Interviewer: A tyrosine flanked by leucines and a phenylalanine marks this site on the target, a DUF1934 domain-containing protein from Paenibacillus.

The target is: MNEKRRVLIALESKQDGGAKTVQTFRGQFYPKDRSVYVRYDEDDELHGTVRTLLRWTPGELSLTRRGGVESEQTFAAGSRRPGRYRSPHLSFPLETETTELTAEQGGCGLPLTLQWSYTLHIGQQESSRFQLRLHIREDNS

The starting minibinder is: ESIDISNFSPKALEKLAFVINQMMYNKGGKEALEAAAKEALSQFEDKDSEDYQALDKIIRLLLARFN

Computed backbone of the complex, before any changes:
Amino acid sequence: MNEKRRVLIALESKQDGGAKTVQTFRGQFYPKDRSVYVRYDEDDELHGTVRTLLRWTPGELSLTRRGGVESEQTFAAGSRRPGRYRSPHLSFPLETETTELTAEQGGCGLPLTLQWSYTLHIGQQESSRFQLRLHIREDNS
Amino acid sequence: ESIDISNFSPKALEKLAFVINQMMYNKGGKEALEAAAKEALSQFEDKDSEDYQALDKIIRLLLARFN
Repeated sequence: MNEKRRVLIALESKQDGGAKTVQTFRGQFYPKDRSVYVRYDEDDELHGTVRTLLRWTPGELSLTRRGGVESEQTFAAGSRRPGRYRSPHLSFPLETETTELTAEQGGCGLPLTLQWSYTLHIGQQESSRFQLRLHIREDNS
Repeated sequence: ESIDISNFSPKALEKLAFVINQMMYNKGGKEALEAAAKEALSQFEDKDSEDYQALDKIIRLLLARFN
């Protein structure tokens, strides 16, 4: 069993036609035989602390949020996967349709770069396309 | 208490999806998220319509401040 490792996480996001944003987090990386788990907290001025658990296996990425906002989303290239959004006053299903998901991983498991593109579906309506890049590297500080 | 979105118009659902994506992944700060919400609501001419008022209420709940 591999031990957990402290990591720095950079999340880049871009909507079609929009500006790129970058957020950074500190978190923990839990390697397993065929999967990776990453856990980090973000402070959201609107919703307080939200804890994210990321699970990645080749071909599939899931993000689970808990706290003032809760959500579950699964991204798999070429597929439309069910999910959910939940807050104290609002709960509804959502789906993600992912067009691509790529990964580059170092020989010791880090750095890990994940890139994916998706649209969000609520009912019969879809959003514009979002492009996300997640870069995870060892925190040696 | 959960709010039921099943009766939302296609336009209202599209704008909700836009704001949700901004909130979850493209935060740009509180000011940017509030601007996205304002833009979404600006696409409705009738502010007295049930469609506008339902969307406005949901957006307010999504943007609710923690004290």

How do they meet?

Designer: The binder's first helix lies across the target's strands, against that tyrosine, Tyr85, while its third helix reaches the target's His47 and Leu90. All structures and outcomes here are model predictions, so experiments might disagree.

Interviewer: Is the binder variant S2I/I5A worth synthesizing for tighter binding?

Designer: No, it is predicted to bind worse. Binder Ser2 only grazes the target, but Ile5 rests on the target's Phe92, so shortening it may cost hydrophobic contact. The variant has no reliable pose to check that against.

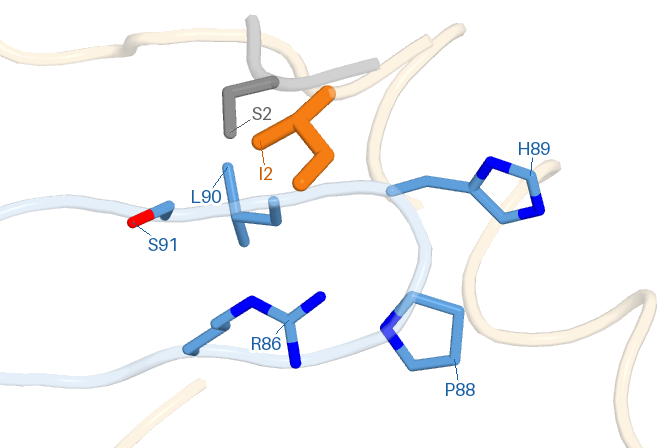
S2I near target His89 and Ser91, with the old side chain gray, the new one orange and target residues blue. Here and below, any dashes link polar atoms that lie close in one sampled model; the text counts only contacts that most of the models share.

Interviewer: Is M24L likely to make the binder stickier?

Designer: Yes, it is predicted to be stickier, and becomes the best design so far. In the first helix, Met24 lies against the target's Gln73; Leu24 instead packs against the target's Arg65 and hydrogen-bonds to it through the backbone. Leucine's compact shape may seat the helix better.

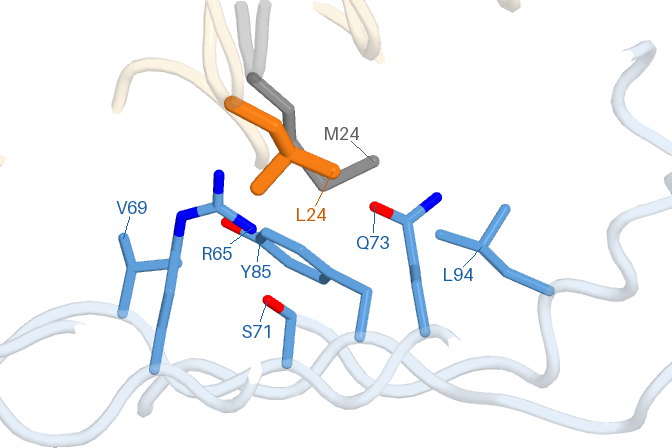
M24L among target Arg65, Gln73 and Tyr85.

Interviewer: Does adding I3L/L24V/L62Y impair binding?

Designer: Yes, predicted binding suffers badly, and no dependable pose emerges. The original side chains all touch the target: Ile3 at Leu90, Leu24 at Arg65, and Leu62 at Tyr85, Leu90 and Phe92. Tyrosine may crowd that last patch, but the mutations share the blame.

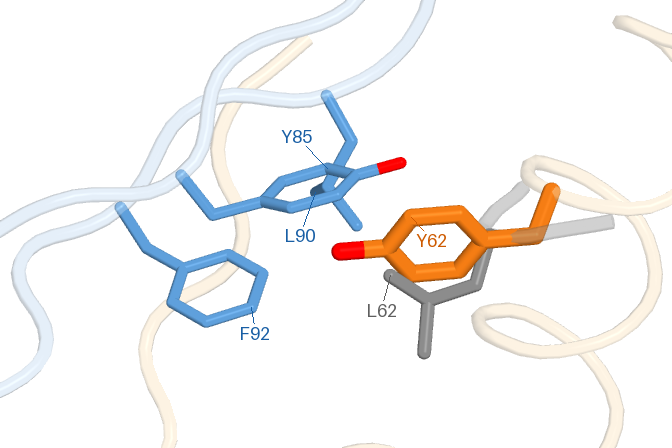
L62Y laid onto the earlier pose, beside target Tyr85, Leu90 and Phe92.

Interviewer: Would L62N strengthen the grip?

Designer: No, the modelled grip weakens. The pose shifts, and this third-helix residue gives up its hydrophobic patch and its backbone hydrogen bond to target His47, merely brushing Leu46, Ser87 and Pro88. Polar asparagine seems a poor substitute there.

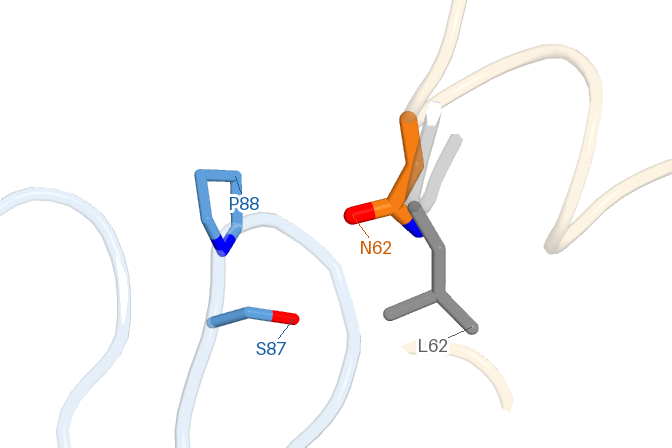
L62N near target Ser87 and Pro88, with the old binder laid onto the new pose.

Interviewer: How would E14W change engagement?

Designer: It weakens predicted engagement. Binder Glu14 hydrogen-bonds to the target's Gln15 and Ser128, whereas tryptophan only leans on Ser127 and Ser128. Extra bulk apparently cannot replace those bonds on this polar edge.

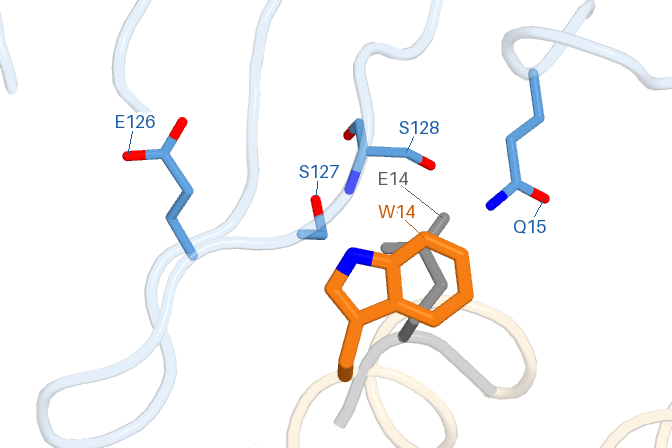
E14W beside target Gln15, Ser127 and Ser128.

Interviewer: Is L24Y worth making?

Designer: No, it is expected to bind far worse. Leucine's fit against target Arg65 gives way to no trustworthy pose at all. I infer that the space is too tight for an aromatic ring.

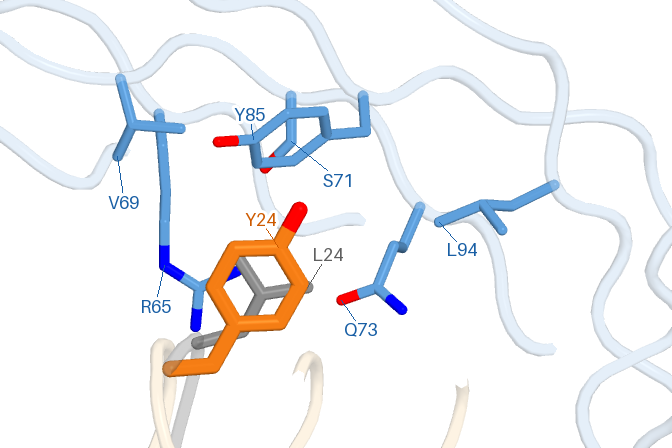
L24Y among target Arg65, Ser71, Gln73 and Tyr85.

Interviewer: Would N21H/A32G make it stickier?

Designer: Yes, in the prediction, and this is now the best design so far. His21 keeps asparagine's hydrogen bonds to target Ser13 and Tyr118, and extends its packing from Phe130 to Tyr118 and Leu132. A polar ring plausibly suits this partly aromatic surface. Binder position 32 has no lasting target contact either way, though its effect isn't separated out.

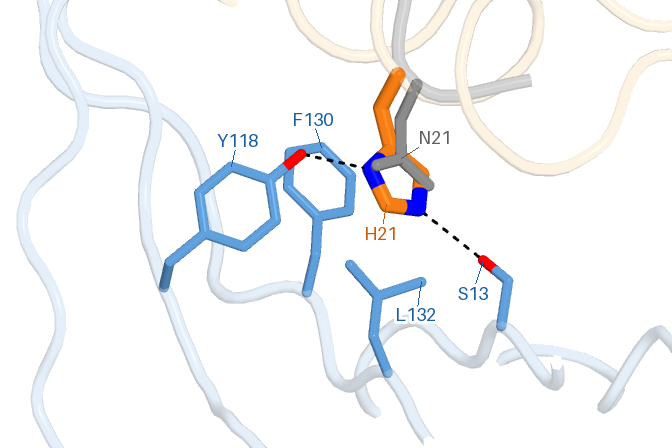
N21H with target Ser13, Tyr118, Phe130 and Leu132.

Interviewer: Does M23D impair binding?

Designer: No, predicted binding stays intact but no better, so the mutation is set aside. Binder Met23 packs against the target's His47 and Tyr85, and aspartate hydrogen-bonds to both. Polar bonding seems to offset the lost hydrophobic contact.

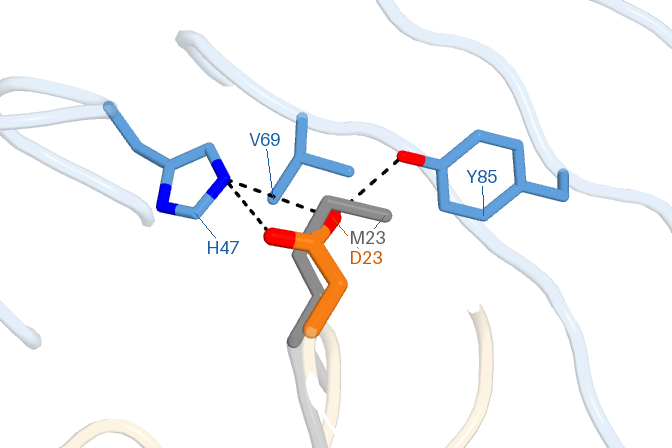
M23D near target His47, Val69 and Tyr85.

Interviewer: Would E1A/L24V/R65K tighten the grip?

Designer: No, the computed grip is much weaker. Binder residue 1 scarcely touches the target either way, and Val24 retains the contacts with target Arg65. The binder's own residue 65 loosens from target Leu46, while binder Lys27 comes near target Arg65, a possible repulsion. Both designs with Val24 fare badly, but neither isolates it.

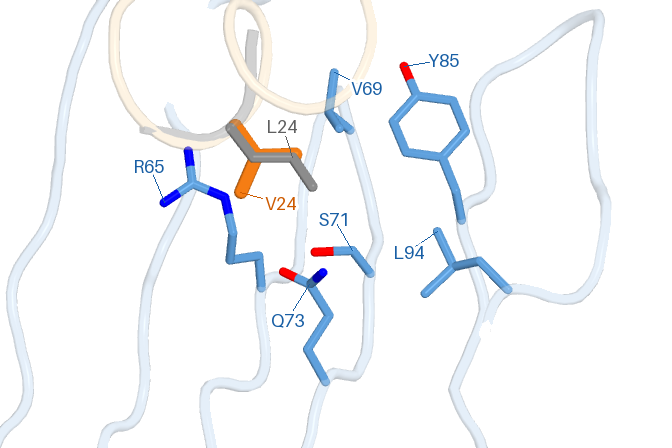
L24V among target Arg65, Ser71 and Tyr85.

Interviewer: What does I3F/L16K/L33T do to engagement?

Designer: Predicted engagement falls sharply, leaving no credible pose. Binder Ile3, Leu16 and Leu33 ordinarily cover the target's Leu90, Ile122 and Leu46, respectively. A larger ring, a charge or a polar group could each upset such nonpolar contacts.

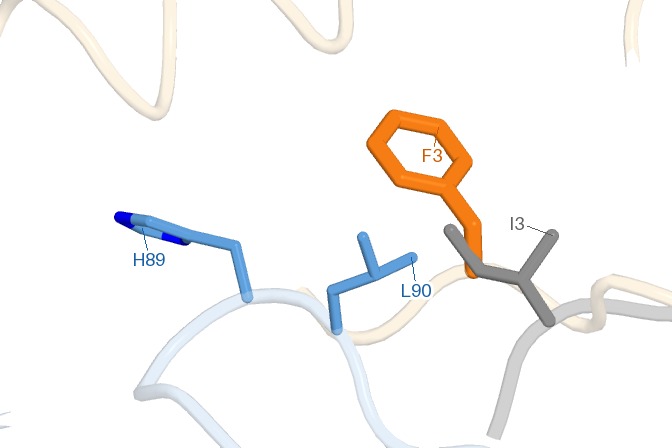
I3F beside target His89 and Leu90.

Interviewer: Is L63M worth synthesizing?

Designer: Probably not; predicted binding looks unchanged. The binder's Leu63 rests against target Leu46, which methionine only skims, suggesting that this contact contributes little.

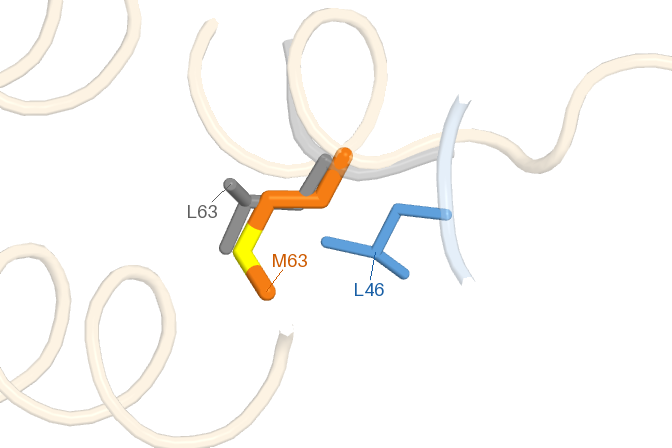
L63M beside target Leu46.

Interviewer: Is L63I any stickier?

Designer: No, stickiness is predicted to stay level. Isoleucine has no consistent target contact, so the touch on target Leu46 appears dispensable. Neither mutation at 63 is kept.

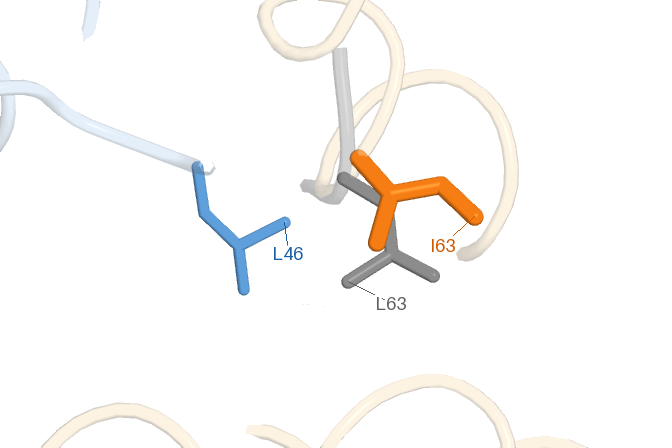
L63I near target Leu46.

Interviewer: Does M23S/F66T harm binding?

Designer: No, modelled binding holds about even, and the best design so far stands. Ser23 hardly reaches target Tyr85, and Thr66 gives up phenylalanine's packing on target His47, Gly68 and Pro88. Binder Ile20 and Leu24 gain contact with Tyr85, which may compensate.

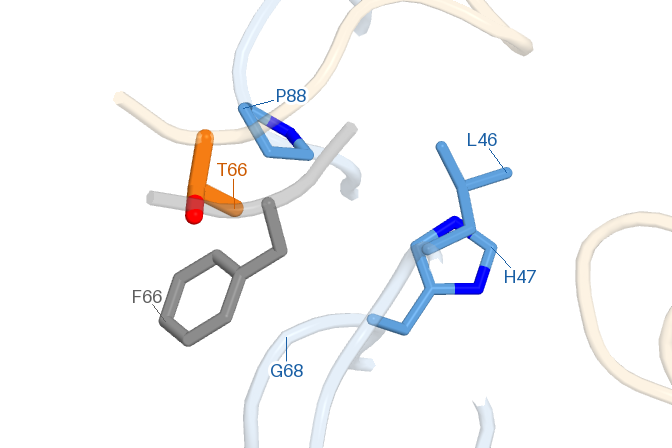
F66T near target Leu46, His47, Gly68 and Pro88.

Interviewer: Would H21N/M23A strengthen the hold?

Designer: No, the predicted hold weakens greatly. Asn21 still bonds to target Tyr118 but loses the Ser13 bond and the Leu132 packing, while Ala23 lets go of target His47 and Tyr85. Since position 23 tolerates serine in the previous design, I suspect losing histidine matters, though alanine may add to the damage.

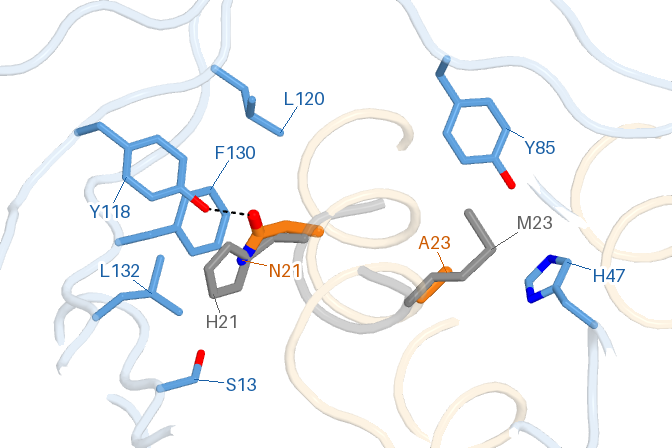
H21N/M23A with target Ser13, His47, Tyr85, Tyr118 and Phe130.

Interviewer: How would M23D/N26G/I58V affect engagement?

Designer: It strengthens predicted engagement, giving a new best design so far. Asp23 hydrogen-bonds to target Tyr85. In the loop after the first helix, Gly26 trades asparagine's bond to target Thr21 for a backbone bond to target Gln23. Val58 eases away from target Leu90, and binder Lys27 loses its salt bridges to target Glu42 and Asp44. Glycine's flexibility may help the helix settle, as binder Leu24 gains target Ser71 and Tyr85. M23D alone is neutral, so the gain presumably needs at least one other mutation.

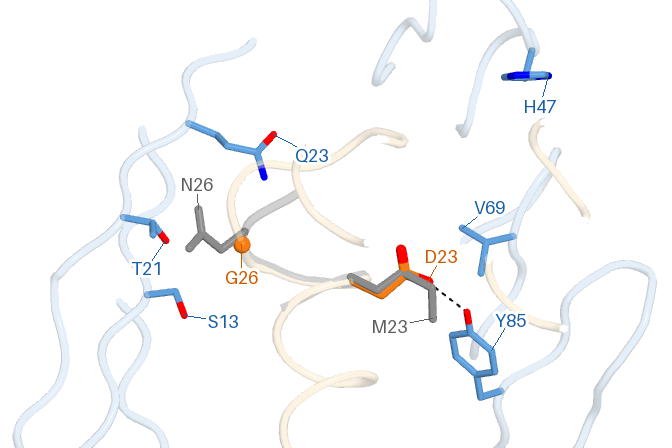
N26G and M23D near target Thr21, Gln23, His47 and Tyr85.

Interviewer: Is F18K/G26S worth making on top of that?

Designer: No, it is predicted to bind worse. Binder residue 18 moves from target Gln15 to Phe130, and Ser26 bonds to target Ser13 in place of glycine's backbone bond to Gln23. Either losing the ring or stiffening the loop could be responsible.

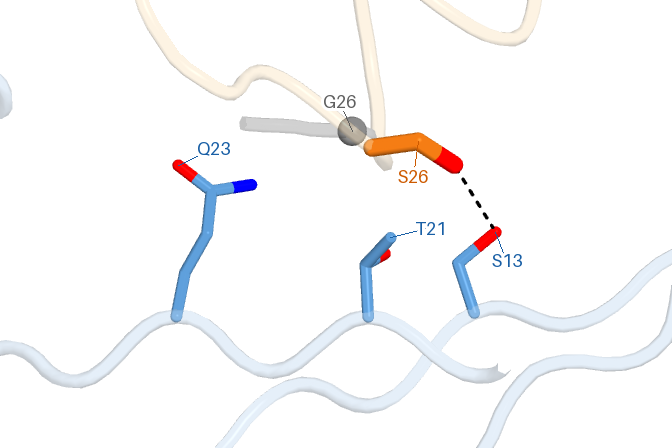
G26S near target Ser13, Thr21 and Gln23.

Interviewer: Which design comes out best overall?

Designer: The one carrying N21H/M23D/M24L/N26G/A32G/I58V, predicted to bind far better than the start, with a confidently modelled interface.

Its sequence is: ESIDISNFSPKALEKLAFVIHQDLYGKGGKEGLEAAAKEALSQFEDKDSEDYQALDKVIRLLLARFN

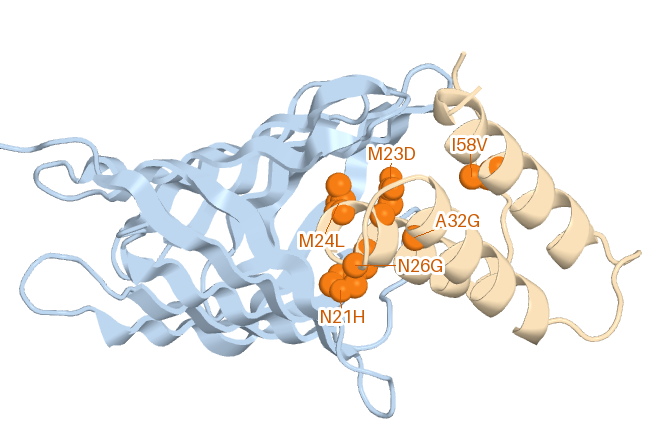
The final complex, with the target pale blue, the binder pale orange and mutated side chains as orange spheres.

Interviewer: So what does this target want from a binder?

Designer: The predictions favor a first helix with leucine at 24, against target Arg65 and Tyr85, and histidine at 21, combining hydrogen bonds with packing on target Tyr118, Phe130 and Leu132. They favor hydrophobic side chains at binder positions 3, 5, 16, 20 and 62, covering the target's Tyr85, Leu90, Phe92 and Ile122. Glutamate at 14 is worth keeping, and aspartate at 23 with glycine at 26 does well, though that evidence comes from combined mutations. Binder positions 63 and 66 look forgiving. The changes to avoid are tyrosine, and possibly valine, at 24, tryptophan at 14, and a small polar side chain at 62.